The target is a DUF1488 domain-containing protein from Hyphomicrobium, possibly just one domain of it.

Target sequence: MLRKLLNRPARCKGADDPAQPLLPTTEAAEIDGLAVRWIMTDGKKNIVCWARAAALEKLEANPDLEKASYLEAFQRHRQKFEAAAATIHKRGLLDGNAIVVRKENV

Its site spans helices, strands and loops, and the binder is an antibody Fv.

Starting design: VH: QVQLVETGGGLVQPGGSLRLSCEASEIDLSKYNMTWVRQAPGKGLEWVSLIKRSGTKSLSDSLKGRFTVSRDNSKNTMNLEMNSLRAGDTAVYYCARLADSSSSDASVWGQGTTVTVSS VL: AIQLTQSPSSLSASVGDRVTITCQATHDFGAIYNWYQQKPGKAPKLLIYDESDLHTGVPSRFSGSGFGTTFTFTISSLQPEDIATYFCHQLGDTSMIFGPGTKVEIK

Co-folded model of the target and the binder:
């Protein structure tokens, strides 16, 4: 296993790449389960984002928010959701390949 | 004190029918999603049905066509009609108010009613 | 087809031990994940909702977390009154499913 030691120990290379900013897209958001799913981009790829029901309820101050109202609620607060998603992205706190915005993030 | 009480359990022969009722006190059932969950002796929890505060109903796929869930808001009750009963339906049946994602305490379970399907 | 598994299926631990139960699920960010406690002969009780939120009145020794398809429930210091079966629970829009349960005993 000298190659790995000899490897002039390979540095973890993900850490050398600057994080790209997360930007909105023009794609429509959609209700998906007990959440709203929407797409953002880092300039290289699309990143799936989720606005959880509890976050929607918190921003609407309505714990009884109906699923039929999720999309309108999301659109009213879209700037906040996109800012929260950008913060999660900057901190590298993705869940798999997705960004999940929970009530604690808004 | 918020309380849910299930009634209507008992001994029934295969092919028979039963109607279970869940009556609530100090809680308005029309404002909550309500569920039926059953537990066979020595087994885990199994979802039976859901009725949302909107009135939307759903049942476990294996029970569709045999069971029907309903809510009577004037009586503050939720009901489960069970038809074509089989031995595999033997269980304790619980009604429950579902927890939501808000910070308020929304989870309440009854103590269950026993259904026994036996020849 | 949604399936939940739990690990371990049973465990035996001493008072004061840290106990960890793991639930595996298909990744579904449109669902809510909860943990229930059931003592023999009693109805289930909600302990943790939405992955990590403590239900009102639940002691702080109970906690939950989720990452990817793995959801973890922890008792930081096992007490005699914690003898029970613990179930993970996935709550979707129109359906739900319970895990098979984990029986916790004091040795």
């Amino acid at each position: 296993m000298l190659r790995k030691l000899l490897n002039r120990p390979a540095r973890c290379k993900g850490a050398d790449d600057p994080a790209q900013p997360l930007l909105p897209t023009t794609e429509a958001a959609e209700i998906d389960g007990l959440a709203v799913r929407w797409i953002m981009t880092d300039g290289k790829k699309n990143i799936v984002c989720w606005a959880r029901a509890a976050a929607l309820e918190k921003l609407e101050a309505n714990p009884d928010l109906e699923k039929a109202s999720y999309l309108e609620a999301f659109q009213r607060h879209r700037q906040k959701f996109e800012a929260a998603a950008a913060t999660i992205h900057k901190r590298g706190l993705l869940d798999g390949n997705a960004i999940v915005v929970r009530k604690e993030n808004v | 004190q918020v309380q849910l009480v299930e009634t209507g359990g008992g001994l029934v022969q295969p092919g028979g029918s039963l109607r279970l009722s869940c009556e609530a006190s100090e809680i308005d059932l029309s404002k909550y999603n309500m569920t039926w969950v059953r537990q066979a002796p020595g087994k885990g929890l199994e979802w039976v049905s859901l009725i949302k505060r909107s009135g939307t109903k759903s049942l476990s796929d294996s029970l569709k066509g045999r069971f029907t869930v309903s809510r009577d808001n004037s009586k503050n009750t939720m009901n489960l009609e069970m038809n074509s009963l089989r031995a595999g339906d033997t269980a304790v049946y619980y009604c429950a108010r579902l927890a939501d994602s808000s910070s308020s305490d929304a989870s309440v379970w009854g103590q269950g009613t026993t259904v026994t399907v036996s020849s | 087809a949604i399936q939940l598994t739990q690990s371990p299926s049973s465990l035996s631990a001493s008072v004061g031990d840290r106990v960890t139960i793991t639930c595996q699920a298909t990744h579904d960010f449109g669902a809510i994940y909860n943990w229930y406690q059931q003592k023999p002969g009693k109805a289930p009780k909600l302990l943790i909702y939405d992955e990590s939120d403590l239900h009102t009145g639940v002691p702080s020794r109970f906690s939950g977390s989720g990452f990817g398809t793995t959801f973890t429930f922890t008792i930081s210091s096992l007490q005699p009154e914690d003898i029970a079966t613990y179930f993970c629970h996935q709550l979707g829009d129109t359906s739900m499913i319970f895990g098979p349960g984990t029986k916790v005993e004091i040795k």

The site mixes hydrophobic side chains (L34, W50, V100) with acidic ones (D32, E57, E66, D95) and basic ones (R52, K67, K103). Binder residues are always marked heavy or light, and unmarked residues belong to the target. Numbering runs sequentially along each chain, not by an antibody scheme.

All structures and binding outcomes here are computed, not measured. Each mutant is made from, and compared with, the current lead, which at first is the starting design.

What is the verdict on heavy S101A with light F29P: tighter, looser or the same binding?

Prediction: Looser. In the current lead, heavy S101 hydrogen-bonds to E57, and light F29 rests against W50, D95, A98 and V100. The edits remove both the hydroxyl and the aromatic ring, but the mutant cannot be placed reliably, so the cause stays open.

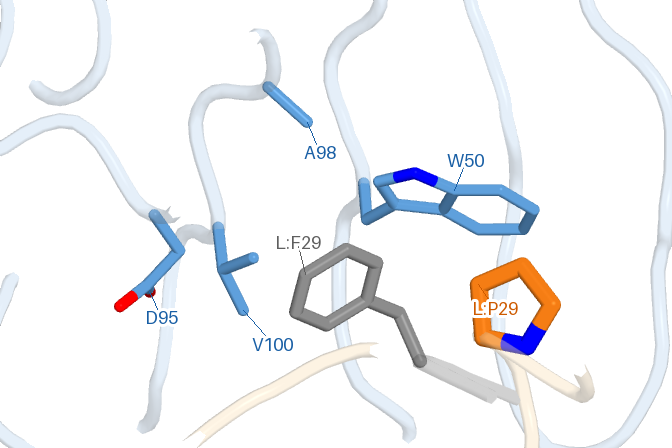
Light F29P beside W50, D95, A98 and V100, with the old side chain gray, the new one orange and target residues blue. In every panel, a dashed line is a polar contact in that particular model; the text follows the consensus of the predictions, so the two can differ.

Does the mutant with heavy R53N and heavy S101F bind less or more avidly than the current lead?

Prediction: Less avidly. Heavy R53 forms a salt bridge with E66 and a hydrogen bond to the D64 backbone, and the shorter, neutral asparagine keeps neither. Heavy F101 trades a hydrogen bond to E57 for packing against L34 and E57, apparently too little compensation.

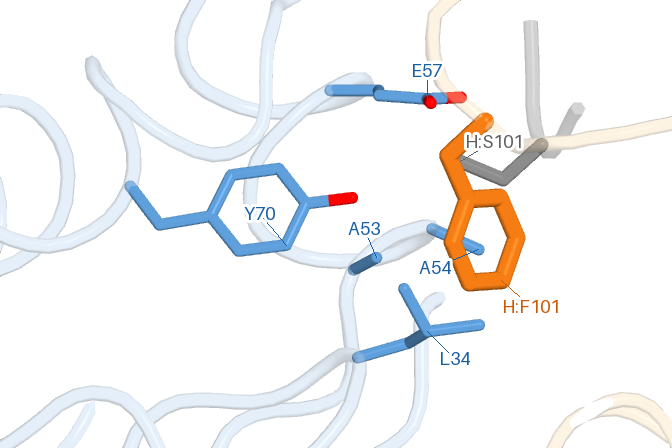
Heavy S101F near L34, E57 and Y70, with the old binder laid onto the new pose.

What do light G30L, light I32L and light G92S do to binding?

Prediction: They impair it severely, leaving no dependable pose. In the current lead, light G30 bonds backbone to backbone with L34, light I32 packs against that residue, and light G92 grazes it. So close a backbone approach may leave no room for leucine at light 30, though any of the edits could contribute.

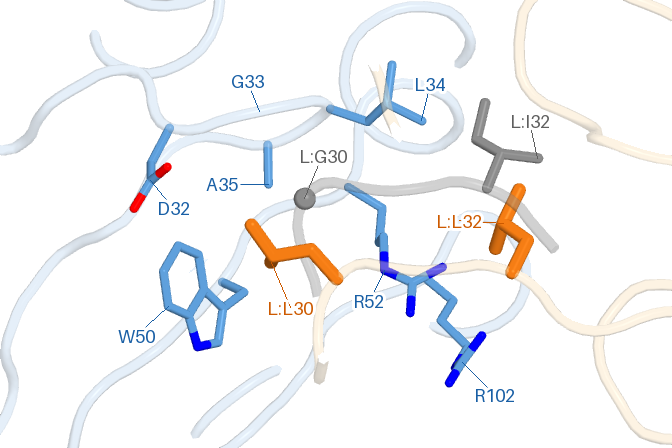
Light G30L and light I32L near G33, L34, W50 and R52.

How does the mutant with light F29M and light D53T compare with the current lead in affinity?

Prediction: It falls short. Light M29 keeps only W50 among the phenylalanine's partners. Light T53 gives up the K103 salt bridge and instead packs against and hydrogen-bonds to E104. The pose shifts, gaining a backbone hydrogen bond between light D50 and R102 but losing one between light G68 and D95.

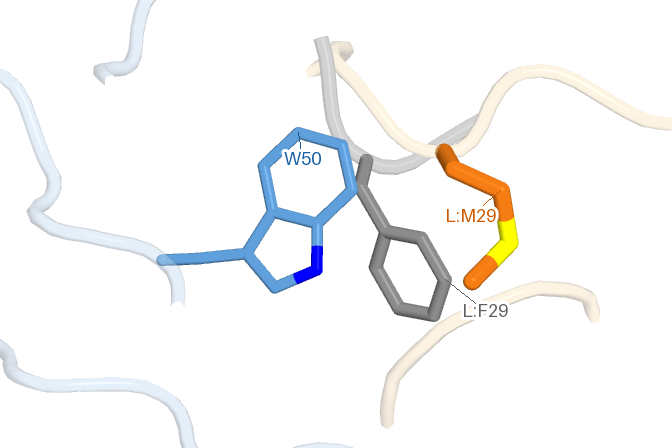
Light F29M beside W50, with the old binder laid onto the new pose.

Is binding better after heavy S101L, light G30L and light E51W, or not?

Prediction: No, it is far worse, and the model finds no convincing complex. Tryptophan cannot replace the salt bridges from light E51 to R52 and R102, nor leucine the hydrogen bond from heavy S101 to E57. Light L30 may again crowd L34.

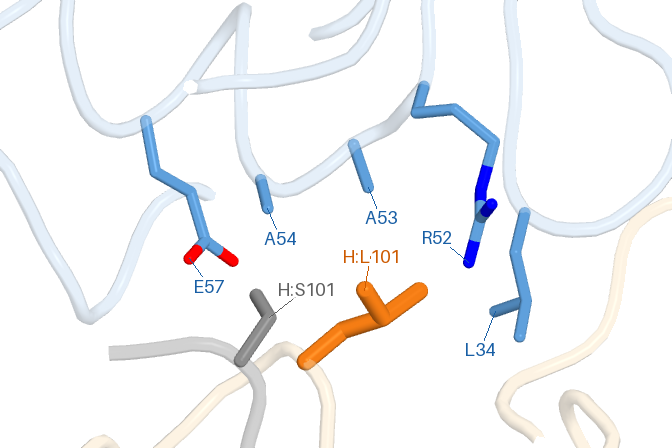
Heavy S101L near L34, R52 and E57.

Tighter, looser or the same: what is the verdict on light G30A with light G92P?

Prediction: Much looser. Both glycines lie next to L34, light G30 sharing a backbone hydrogen bond with it. Even a methyl group may obstruct that approach, or proline may distort the third light-chain loop. Without a trustworthy pose, these explanations cannot be separated.

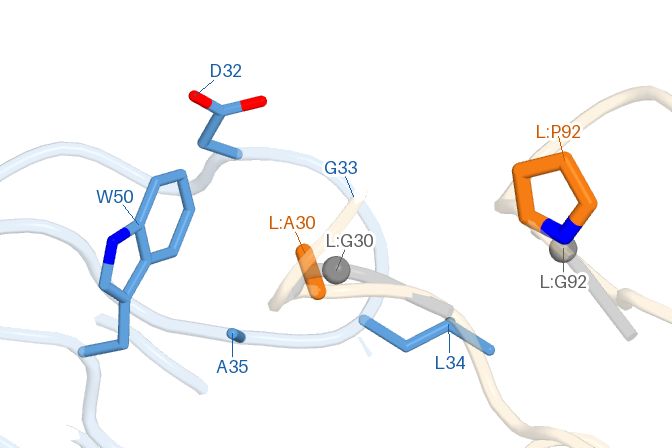
Light G30A and light G92P near D32, G33, L34 and W50.

With heavy R53W and light F29W, does the antibody bind less or more avidly?

Prediction: Far less avidly, with no settled placement on the target. Heavy W53 lacks the charge that pairs arginine with E66. Light W29 remains aromatic, but may be too large for the phenylalanine's place against W50 and V100.

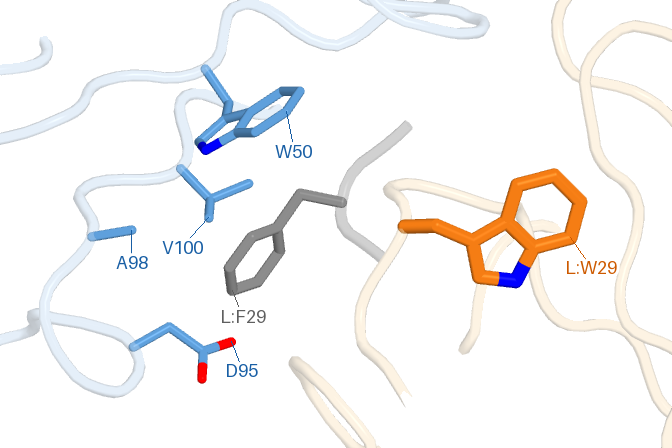
Light F29W near W50, D95, A98 and V100, with the mutant laid onto the earlier design's pose.

What effect do heavy D100Y, heavy S101P and light D93Y have on binding?

Prediction: They impair it greatly. Heavy D100 has no stable contact to lose, but the other edits remove the hydroxyl that heavy S101 offers E57 and the charge that light D93 offers K67. Proline might also bend the heavy-chain loop, though the mutant's pose is too uncertain to say.

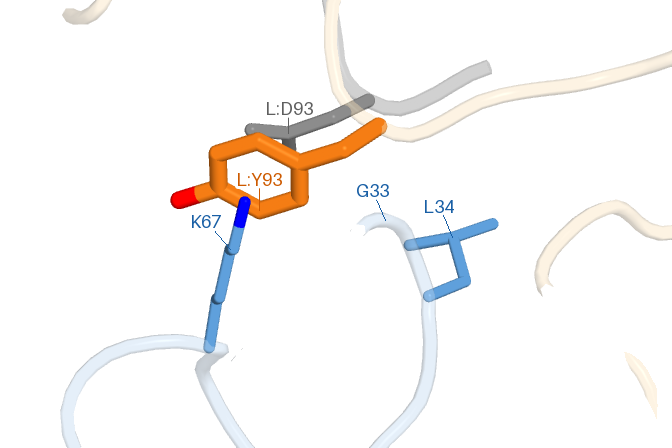
Light D93Y near G33, L34 and K67.

How does affinity with light F29P and light G92R compare with that of the current lead?

Prediction: This mutant far outperforms it and becomes the current lead. Where glycine only brushes L34, light R92 lies against D32 and G33 and forms a salt bridge with D32. Light P29 loses D95 and A98 but keeps W50, V100 and the backbone hydrogen bond to R52. Elsewhere, light H27 gains a hydrogen bond to the D95 backbone, and light L91 meets L34. Since light F29P also appears in an earlier losing mutant, the arginine is a plausible contributor, but neither edit is tested alone.

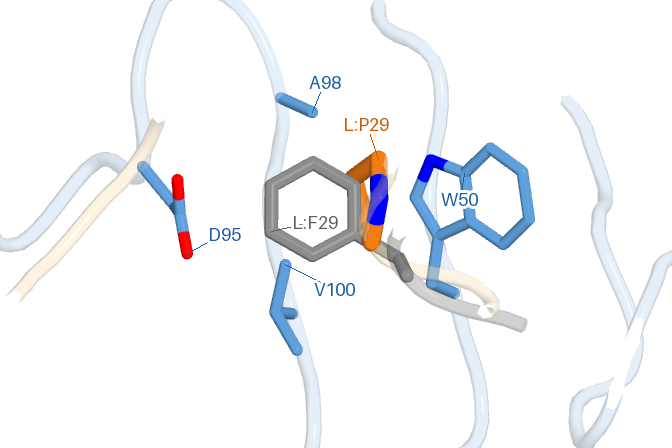
Light F29P beside W50, D95, A98 and V100.

Is binding better with heavy S104Y and light G30Y, or not?

Prediction: No, it is much worse, and no reliable pose emerges. Heavy S104 has no lasting target contact, whereas light G30 still pairs with the L34 backbone. Suspicion therefore falls on the bulky ring replacing the glycine.

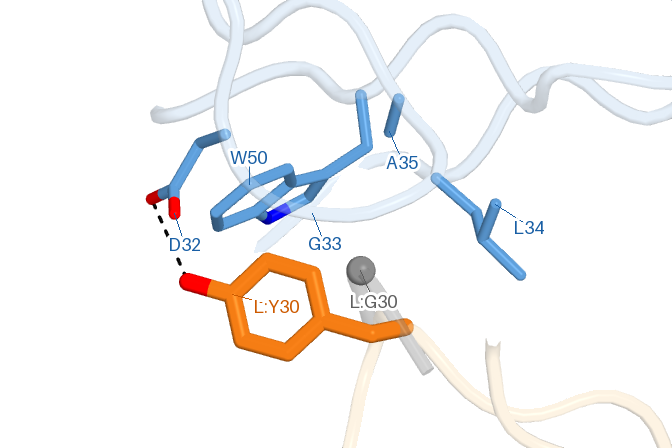
Light G30Y near G33, L34, A35 and W50.

What is the verdict on heavy S101L, light G30I and light D50Q: tighter, looser or the same?

Prediction: Much looser, with the complex unresolved. Heavy S101 has no steady partner in this lead. The likelier costs are a branched side chain at light 30, close to L34, and the loss of the charge pairing light D50 with R52.

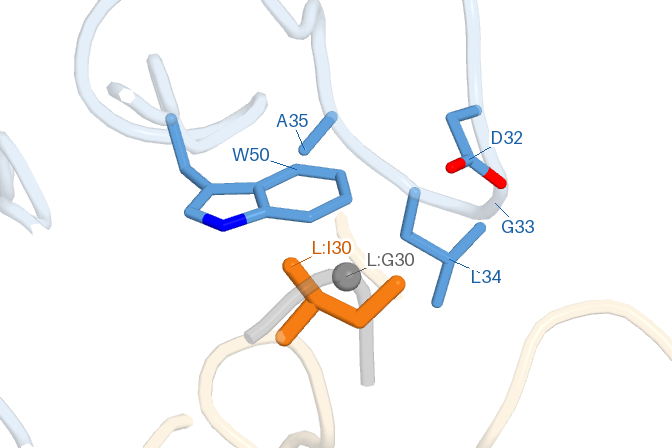
Light G30I near G33, L34, A35 and W50.

Do heavy S101D and light R92K make the antibody bind less or more avidly?

Prediction: Far less avidly. Light K92 keeps the positive charge but loses the D32 salt bridge and the packing against D32 and G33, merely skimming L34. Arginine's reach and flat tip may be what matter. Heavy D101 gains contact with L34, however, and an acid against that hydrophobic side chain could also hurt.

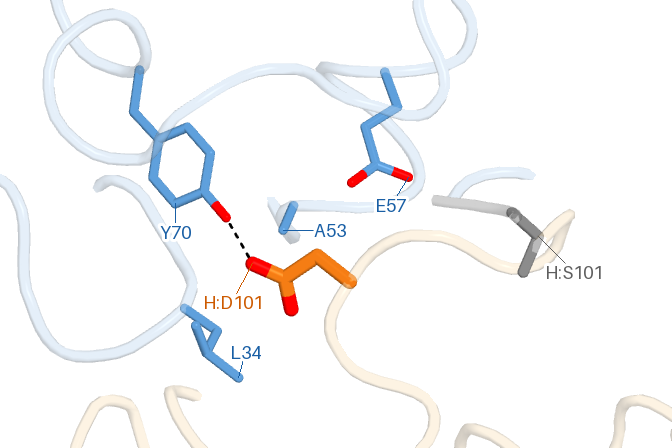
Heavy S101D near L34, E57 and Y70, with the old binder laid onto the new pose.

What happens to binding with heavy R53K and heavy S102N?

Prediction: It is about unchanged, and the current lead stays. Heavy K53 preserves the E66 salt bridge while losing arginine's contacts with D64. Heavy N102 gives up serine's packing against E57 and only grazes P63. Taken with the earlier heavy R53N mutant, this suggests that pairing with E66 matters more than reaching D64.

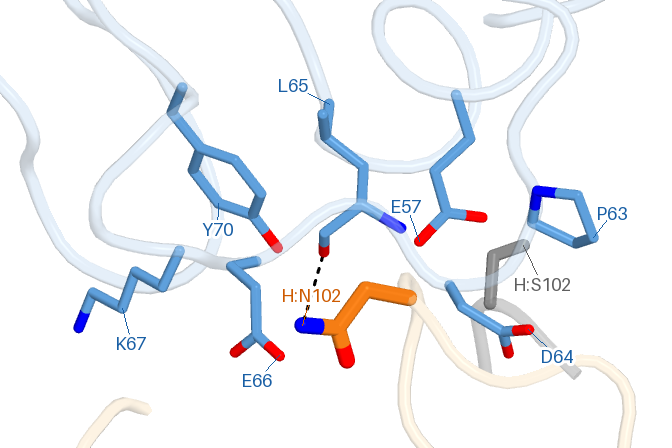
Heavy S102N near E57, P63 and D64, with the old binder laid onto the new pose.

How does the mutant with heavy D100Y, heavy S102W and light L91Y compare in affinity?

Prediction: It outperforms the current lead and replaces it. Unlike the unengaged aspartate, heavy Y100 packs against L34 and hydrogen-bonds to Y70, a setting suited to a ring with a hydroxyl. Heavy W102 and light Y91 keep their predecessors' packing against E57 and L34 respectively, while heavy R53 stops packing against D64. The edits share the credit, though the earlier setback involving heavy D100Y now seems more likely due to its companions.

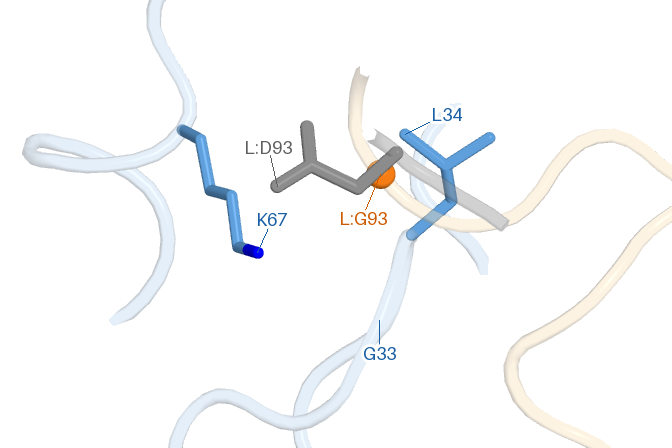
Light D93G near G33, L34 and K67.



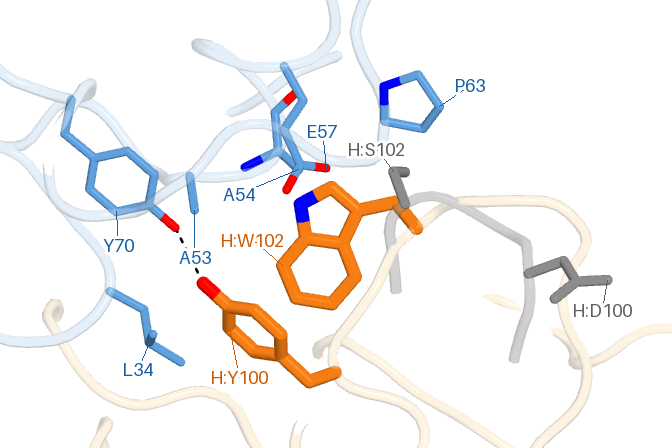
Heavy S102W and heavy D100Y near L34, E57, P63 and Y70.

For comparison with the lead before those aromatic edits, is binding better after light D53E and light D93G, a mutant tried just ahead of them?

Prediction: No, it is far worse, with no credible pose. Glycine removes the packing and salt bridge between light D93 and K67. Light E53 stays acidic, but its extra length may disturb the pairing with K103, next to the like-charged E104.

Returning to the current lead, do heavy N33Y and heavy W102T give tighter, looser or the same binding?

Prediction: About the same, so neither edit is kept. Heavy 33 makes no steady contact with either side chain. Heavy T102 replaces tryptophan's packing against E57 with hydrogen bonds to it and packing against A54, suggesting that a large ring is optional here.

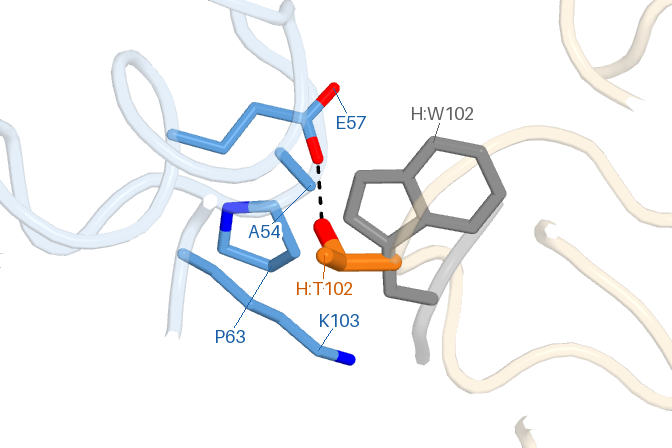
Heavy W102T near A54, E57 and P63, with the old binder laid onto the new pose.

The best design carries heavy D100Y, heavy S102W, light F29P, light L91Y and light G92R. It is predicted to bind far better than the start, with a confidently modelled interface.

Final design: VH: QVQLVETGGGLVQPGGSLRLSCEASEIDLSKYNMTWVRQAPGKGLEWVSLIKRSGTKSLSDSLKGRFTVSRDNSKNTMNLEMNSLRAGDTAVYYCARLAYSWSSDASVWGQGTTVTVSS VL: AIQLTQSPSSLSASVGDRVTITCQATHDPGAIYNWYQQKPGKAPKLLIYDESDLHTGVPSRFSGSGFGTTFTFTISSLQPEDIATYFCHQYRDTSMIFGPGTKVEIK

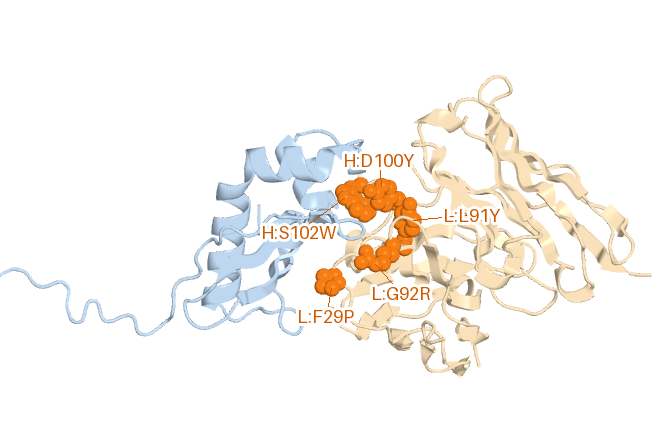
The final complex, with the target pale blue, the binder pale orange and side chains that differ from the start as orange spheres.

What does this target want from a binder? The predictions favor surrounding L34 with heavy Y100, light I32 and light Y91, while light G30 pairs with its backbone and light P29 covers W50 and V100. Around that center they favor matched charges: arginine at light 92 for D32, arginine or lysine at heavy 53 for E66, and acids at light 50 and 51 for R52, light 53 for K103 and light 93 for K67. Heavy 102 appears to accept either packing or hydrogen bonding with E57. The predictions disfavor removing those charge pairs and, most consistently, replacing light G30, although every such lesson comes from edits made in combination.